# Varying a minibinder against a bacterial DNA-binding protein

The surface this minibinder covers on its target, a bacterial DNA-binding protein, is mostly helical, with a short strand and adjoining loop. It mixes leucines and aromatic rings with polar and charged side chains.

Target sequence: MSETTERSYYLVEPMYFEKLLRTHFMLTQSTLLFEHLLSHSDRPMFLSARKVCEVLGMDRHQLEQCRKKRMIRARAVNGQMLYAAYELIALTEHFYRRKLRKTLSRIPQFTVR

Starting binder, 65 residues: MTFSQKLIAAASGNDKATEEVAAELSPEQGEIFKEIMQAVKEEGPGSSEVAALAFKQMLQIIKDL

Structure prediction before any mutation:
Amino acid sequence: MSETTERSYYLVEPMYFEKLLRTHFMLTQSTLLFEHLLSHSDRPMFLSARKVCEVLGMDRHQLEQCRKKRMIRARAVNGQMLYAAYELIALTEHFYRRKLRKTLSRIPQFTVR
Amino acid sequence: MTFSQKLIAAASGNDKATEEVAAELSPEQGEIFKEIMQAVKEEGPGSSEVAALAFKQMLQIIKDL
Repeated sequence: MSETTERSYYLVEPMYFEKLLRTHFMLTQSTLLFEHLLSHSDRPMFLSARKVCEVLGMDRHQLEQCRKKRMIRARAVNGQMLYAAYELIALTEHFYRRKLRKTLSRIPQFTVR
Repeated sequence: MTFSQKLIAAASGNDKATEEVAAELSPEQGEIFKEIMQAVKEEGPGSSEVAALAFKQMLQIIKDL
């Protein structure tokens, strides 16, 4: 018998596992759609700080914290802070990874020897 | 037609594809998707409104996790 280490397994309810897979699938599909829409535009897509705050449901201070933490990059144009659409995708991926880590940390583990 | 093909068709103005995609989403996600498709028709795919709605869609999907 080989020296095998203990194996830990997650005990995941089938409905919750399906939700994880569906969420990943939907985010992948949304990214593909966004990239498709961008390819039909002659201009780079940018959002103002005000619009980003409206979409995210956050105030200017919260958005500035995201920028300081390098979660999103802004470009200053004529004294305005603009956010490229692809930076918003990166911010979304950060939120997803954070949510996923919290979700997985709540899933029970057990050891099989 | 795959789900990805339905997404592309919806973005090209196919209203049937739009409804089929929305039916596969949660009620909230489906409504945002319909708003995206309407904004594409009214303002064009490269508009700031489309970008904002697309981002809102992704956040709603994450929220529902």

All structures and outcomes here are computed, with nothing measured in a laboratory. Each variant mutates the parent sequence, meaning the best binder design so far.

## M58→R

Problem: Is M58→R, in helix 4, a gain or a loss for binding?

Solution: A predicted loss. Neither design settles into a reliable placement on the target, so contacts cannot explain it. The parent sequence stays.

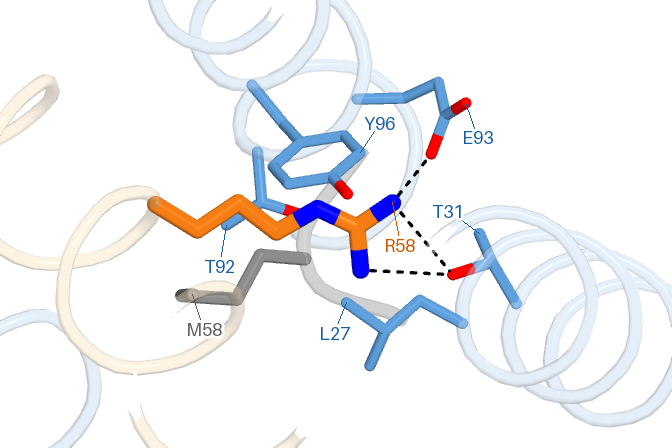
M58→R near target L27, T31, T92, E93 and Y96, with the old binder overlaid on the new pose (old side chain gray, new orange, target blue). Dashes in these pictures mark polar contacts in a single prediction; the text counts only contacts that most of the models share.

## I8→N

Problem: Which direction does binding move with I8→N, in helix 1?

Solution: Downward, as modelled, so I8 stays. Asparagine generally suits helices poorly, but with both placements uncertain, that explanation is only a guess.

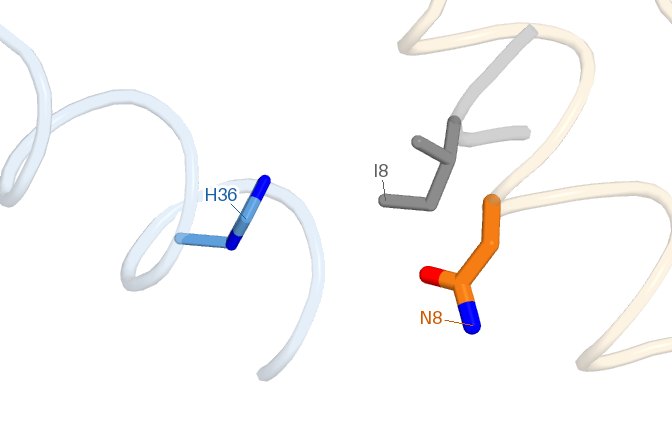
I8→N beside target H36.

## L7→V + S48→E

Problem: Does L7→V + S48→E hold the target as well as before?

Solution: Yes, and far better in the prediction. The binder now has a well-defined position. V7, in helix 1, rests against target L33. E48, in helix 4, lies against target L47 and K51 and hydrogen-bonds to the backbone and side chain of target S48. This variant cannot divide the credit between its mutations, and both enter the parent sequence.

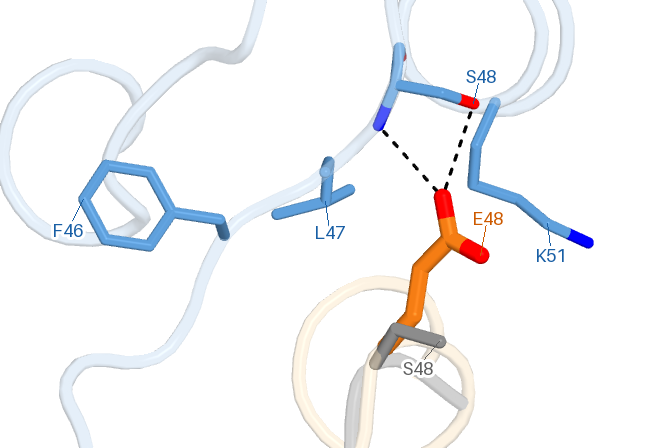
Binder S48→E beside target F46, L47, S48 and K51.

## M58→R with V7 and E48 present

Problem: Can M58→R be regarded as beneficial in this background?

Solution: Yes, it is predicted to help, and it is carried forward. Methionine touches target S30, I89 and T92. Arginine keeps these contacts, reaches F34, hydrogen-bonds to S30, T31, T92 and the L27 backbone, and forms a salt bridge with E93. It probably satisfies polar groups that methionine cannot. Its earlier loss suggests that this pays only once the binder is well seated.

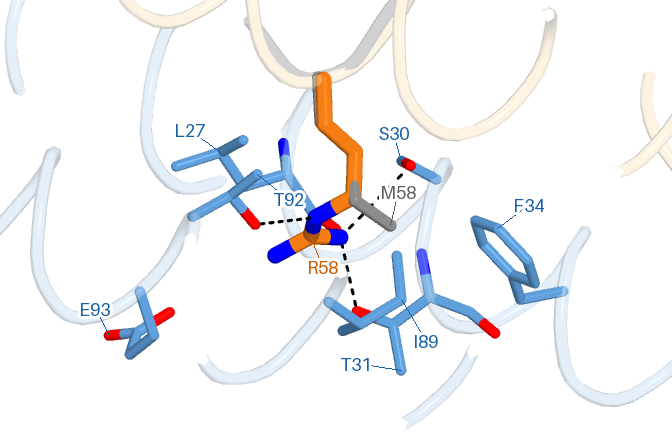
M58→R among target L27, S30, T31, F34, I89, T92 and E93.

## E48→A + D64→Y

Problem: Does E48→A + D64→Y leave binding intact?

Solution: No, it impairs predicted binding, and both mutations are dropped. Alanine loses the hydrogen bonds to target S48 and only grazes L47. Y64, ending helix 4, keeps aspartate's backbone bond to target K19. Position 48 is the likelier cause, though neither change is isolated.

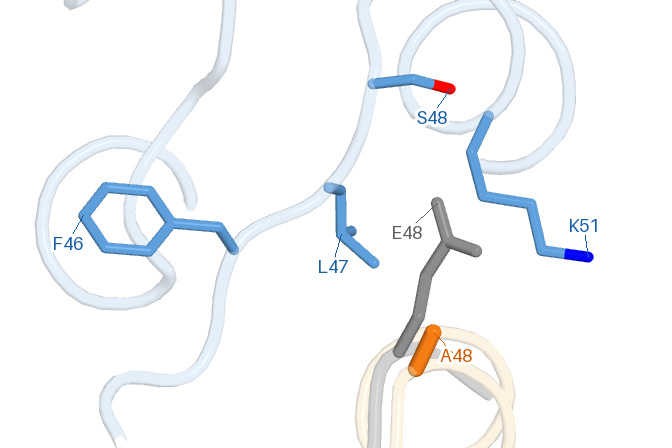
E48→A beside target F46, L47, S48 and K51.

## L65→G

Problem: Is L65→G, at the binder's C-terminus, a gain or a loss?

Solution: Seemingly neither; the prediction is a wash, and L65 stays. Leucine nestles among target Y16, K19, L20, T23, Y96 and K99, a patch that glycine hardly reaches. New contacts from binder P45 and G46 to target S41 may compensate.

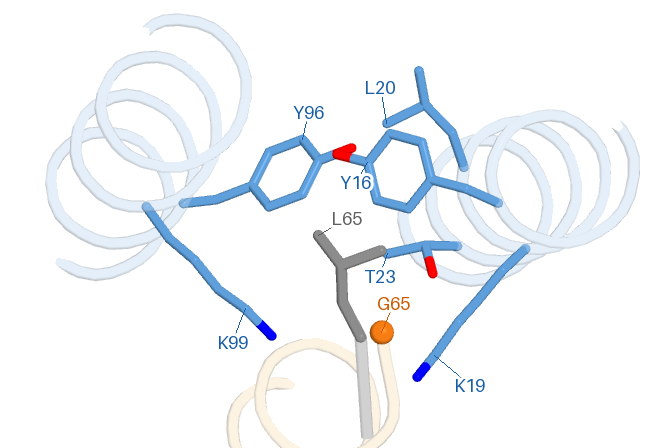
L65→G among target Y16, K19, L20, T23, Y96 and K99.

## E24→M + E48→L

Problem: Which way does binding move with E24→M + E48→L?

Solution: Sharply downward in the prediction, so neither is kept. Position 24, in helix 2, retains its backbone bond to target R22. L48 touches target L47 but cannot hydrogen-bond through its side chain, and binder E49 loses its salt bridge to target K51. The missing polar contacts are the probable cost.

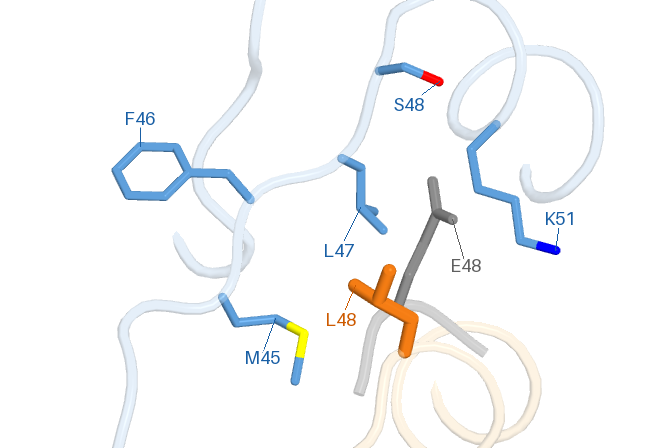
E48→L beside target M45, F46, L47, S48 and K51.

## K63→Q

Problem: Does the K63→Q variant still hold on as well?

Solution: Yes, about as well, as computed. This helix 4 position bonds to target K99 through its backbone, which either residue can supply. The parent sequence keeps K63.

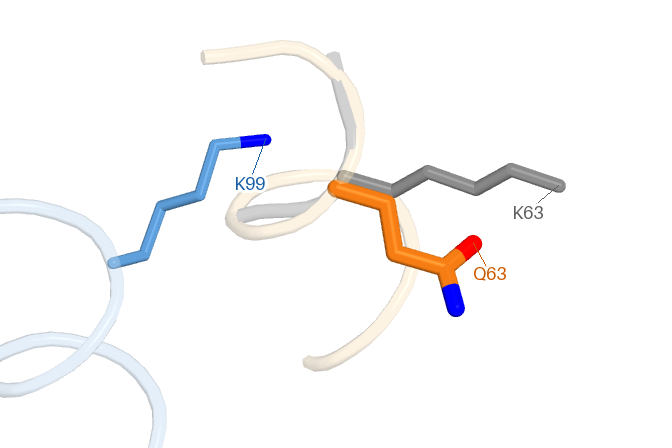
K63→Q beside target K99.

## E48→Y

Problem: Is E48→Y beneficial for engaging the target?

Solution: No, it is predicted to be highly detrimental, and E48 stays. Tyrosine lies against target F46 and L47, but the bonds to target S48 vanish, as does the bridge from binder E49 to target K51. As with alanine and leucine, nonpolar contact apparently cannot replace glutamate's hydrogen bonds to this strand.

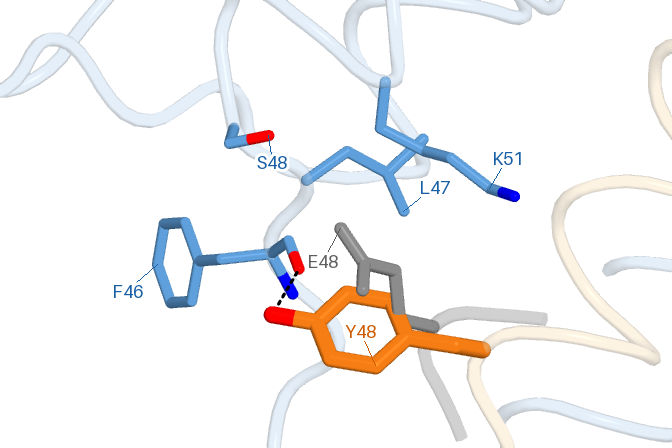
E48→Y beside target F46, L47, S48 and K51.

## E24→D

Problem: Does E24→D leave binding intact?

Solution: Yes, modelled binding is essentially untouched. The bond to target R22 comes from the binder's backbone, so side-chain length probably matters little. E24 remains.

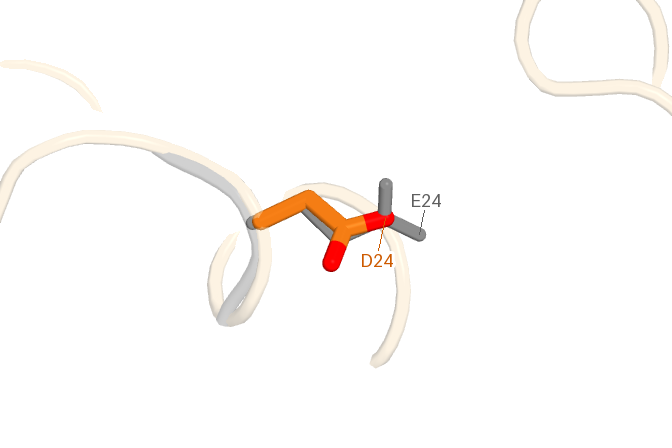
E24→D, with no target residue near enough to draw.

## R58→A

Problem: Would you call R58→A a gain or a loss?

Solution: A large predicted loss, so R58 stays. Alanine touches only target T92, giving up arginine's hydrogen bonds and its salt bridge to target E93. This site appears to reward both reach and a charged, hydrogen-bonding tip.

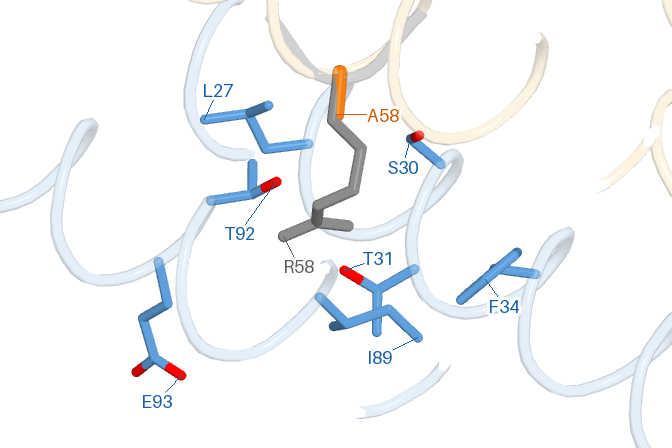
R58→A among target L27, S30, T31, F34, I89, T92 and E93.

## A52→F

Problem: Where does binding go with A52→F, in helix 4?

Solution: Nowhere; the prediction stays about flat, and A52 remains. Alanine meets target K51, and phenylalanine also reaches E54 and V55. Contacts shift elsewhere too, with binder L59 leaving target F95, so gains and losses may cancel.

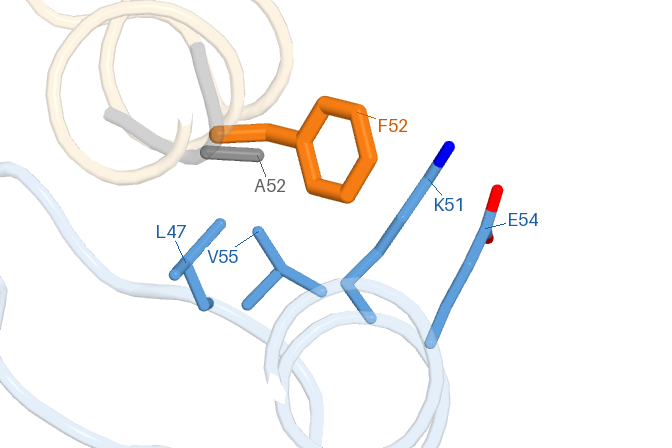
A52→F beside target L47, K51, E54 and V55.

## F55→I

Problem: Does the F55→I variant hold the target as well as its parent?

Solution: Yes, and it is expected to hold even better, so I55 joins the parent sequence. From helix 4, phenylalanine contacts target V55, L56, L88 and T92. Isoleucine keeps V55 and L88 and exchanges the others for I89. The smaller, branched side chain may fit this hydrophobic patch more comfortably, though the contacts alone do not settle why.

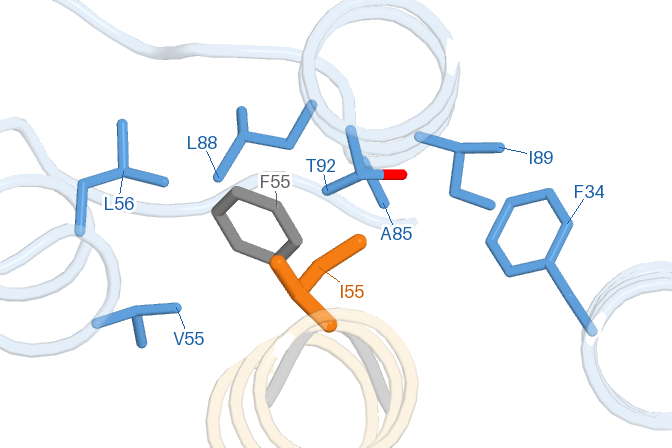
Binder F55→I among target F34, V55, L56, A85, L88, I89 and T92.

## S47→F

Problem: Can S47→F, in the loop before helix 4, be considered beneficial?

Solution: No, it is computed to be inconsequential and is not kept. Serine has no lasting partner, while phenylalanine leans on target R43. That contact may be too peripheral to matter.

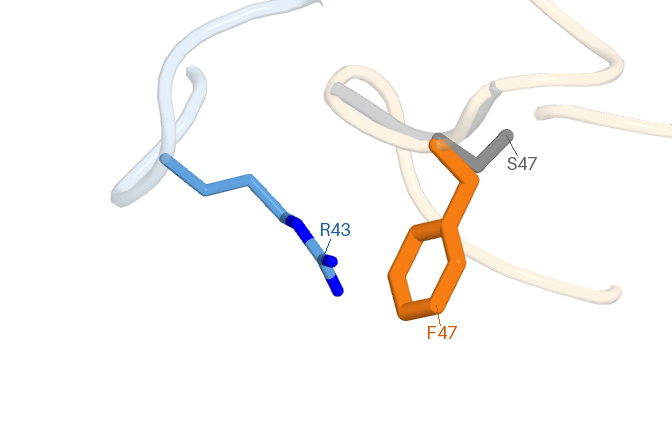
S47→F beside target R43.

## L65→Q

Problem: Does binding stay intact with L65→Q?

Solution: No, predicted binding is greatly impaired, and L65 stays. Glutamine abandons leucine's patch around target Y16, L20 and Y96, and the backbone bonds from binder E24 to target R22 and binder D64 to target K19 disappear. Since glycine is tolerated in an earlier parent, lost packing alone is an incomplete explanation. A sizeable polar group may unsettle this end of the interface.

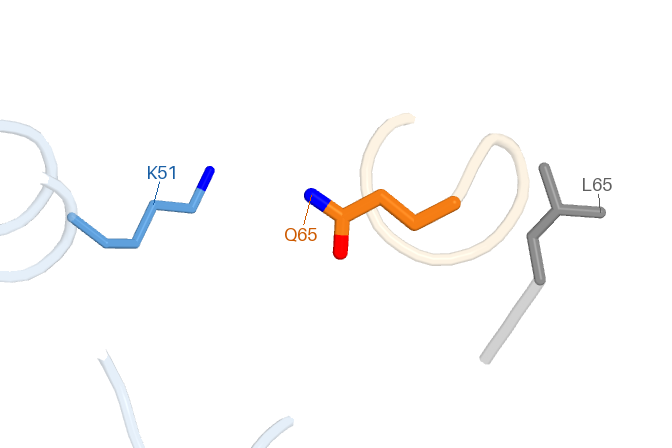
L65→Q with target K51, the old binder overlaid on the new pose.

## S26→R + E43→D

Problem: Is S26→R + E43→D a gain or a loss?

Solution: Neither, by the prediction, and the parent sequence stands. Neither original residue steadily touches the target, nor does D43 in helix 3. R26, in a loop, brings positive charge near target K19 and R22 without evident net cost.

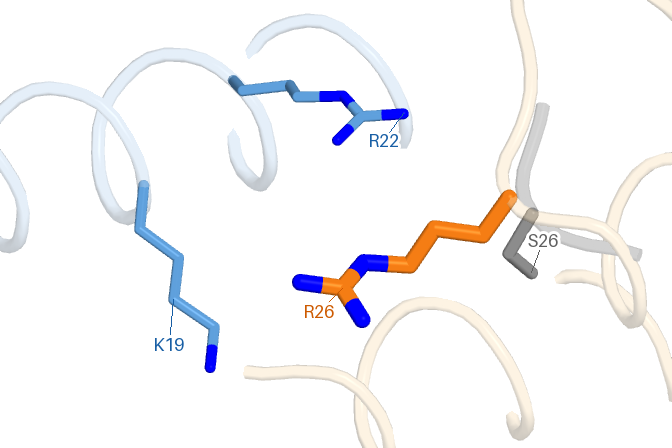
S26→R near target K19 and R22.

## I8→F + G46→Q

Problem: Which direction does binding take with I8→F + G46→Q?

Solution: Downward, as modelled, so both are dropped. F8 touches target L32 and H36, just as isoleucine does. Loop residue G46 only brushes target S41 and M45, whereas Q46 rests on S41 and bonds to the target L37 backbone. However, binder I36 loses target L33, and binder P45 loses target H40. Added bulk at either position may displace these neighbours.

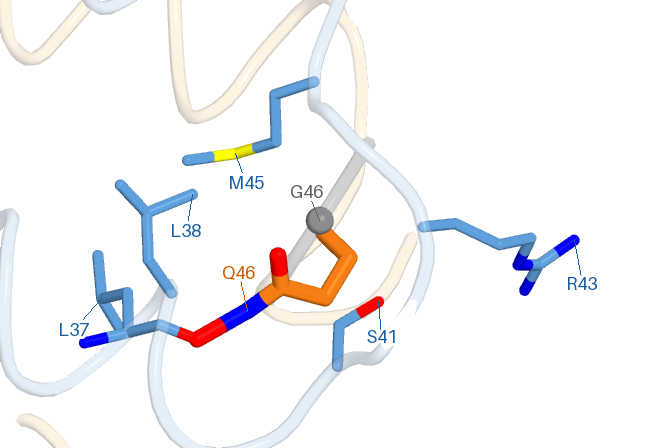
G46→Q among target L37, L38, S41, R43 and M45.

## L7→V + S48→E + F55→I + M58→R

The best design carries these four mutations. It is predicted to bind far better than the start, with a confidently modelled interface.

Final sequence: MTFSQKVIAAASGNDKATEEVAAELSPEQGEIFKEIMQAVKEEGPGSEEVAALAIKQRLQIIKDL

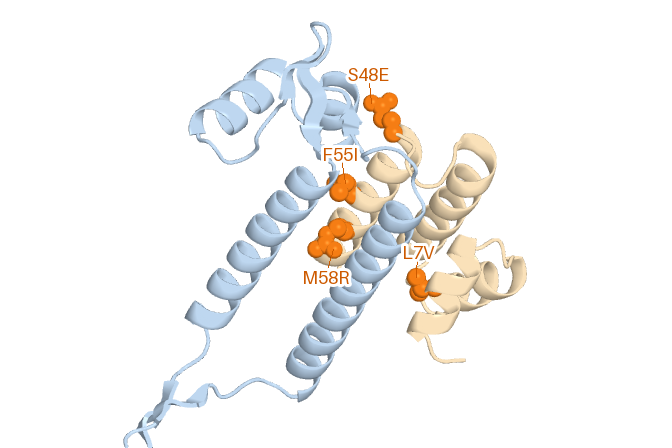
The final complex, with the target pale blue, the binder pale orange and side chains differing from the start as orange spheres.

## What this target wants from a binder

The predictions favor an interface carried by helix 4, with two polar anchors. Glutamate at binder position 48 hydrogen-bonds to the target strand at S48, while neighbouring E49 pairs with target K51. Arginine at 58 reaches target S30, T31, T92 and E93. Between the anchors, isoleucine at 55 is preferred to phenylalanine against target V55, L88 and I89.

Hydrophobic binder residues complete the modelled interface: F3, V7, I8, I36 and M37 cover the target helix spanning F25 to H36, and L59, I61, I62 and L65 extend contact to the binder's end.

The predictions disfavor trading E48 for a nonpolar or aromatic residue, trimming R58 to alanine, placing glutamine at 65 or asparagine at 8, and enlarging 8 and 46 together. They show little to gain from aromatic rings at 47 or 52, or from mild substitutions at 24 and 63, where the backbone makes the contact.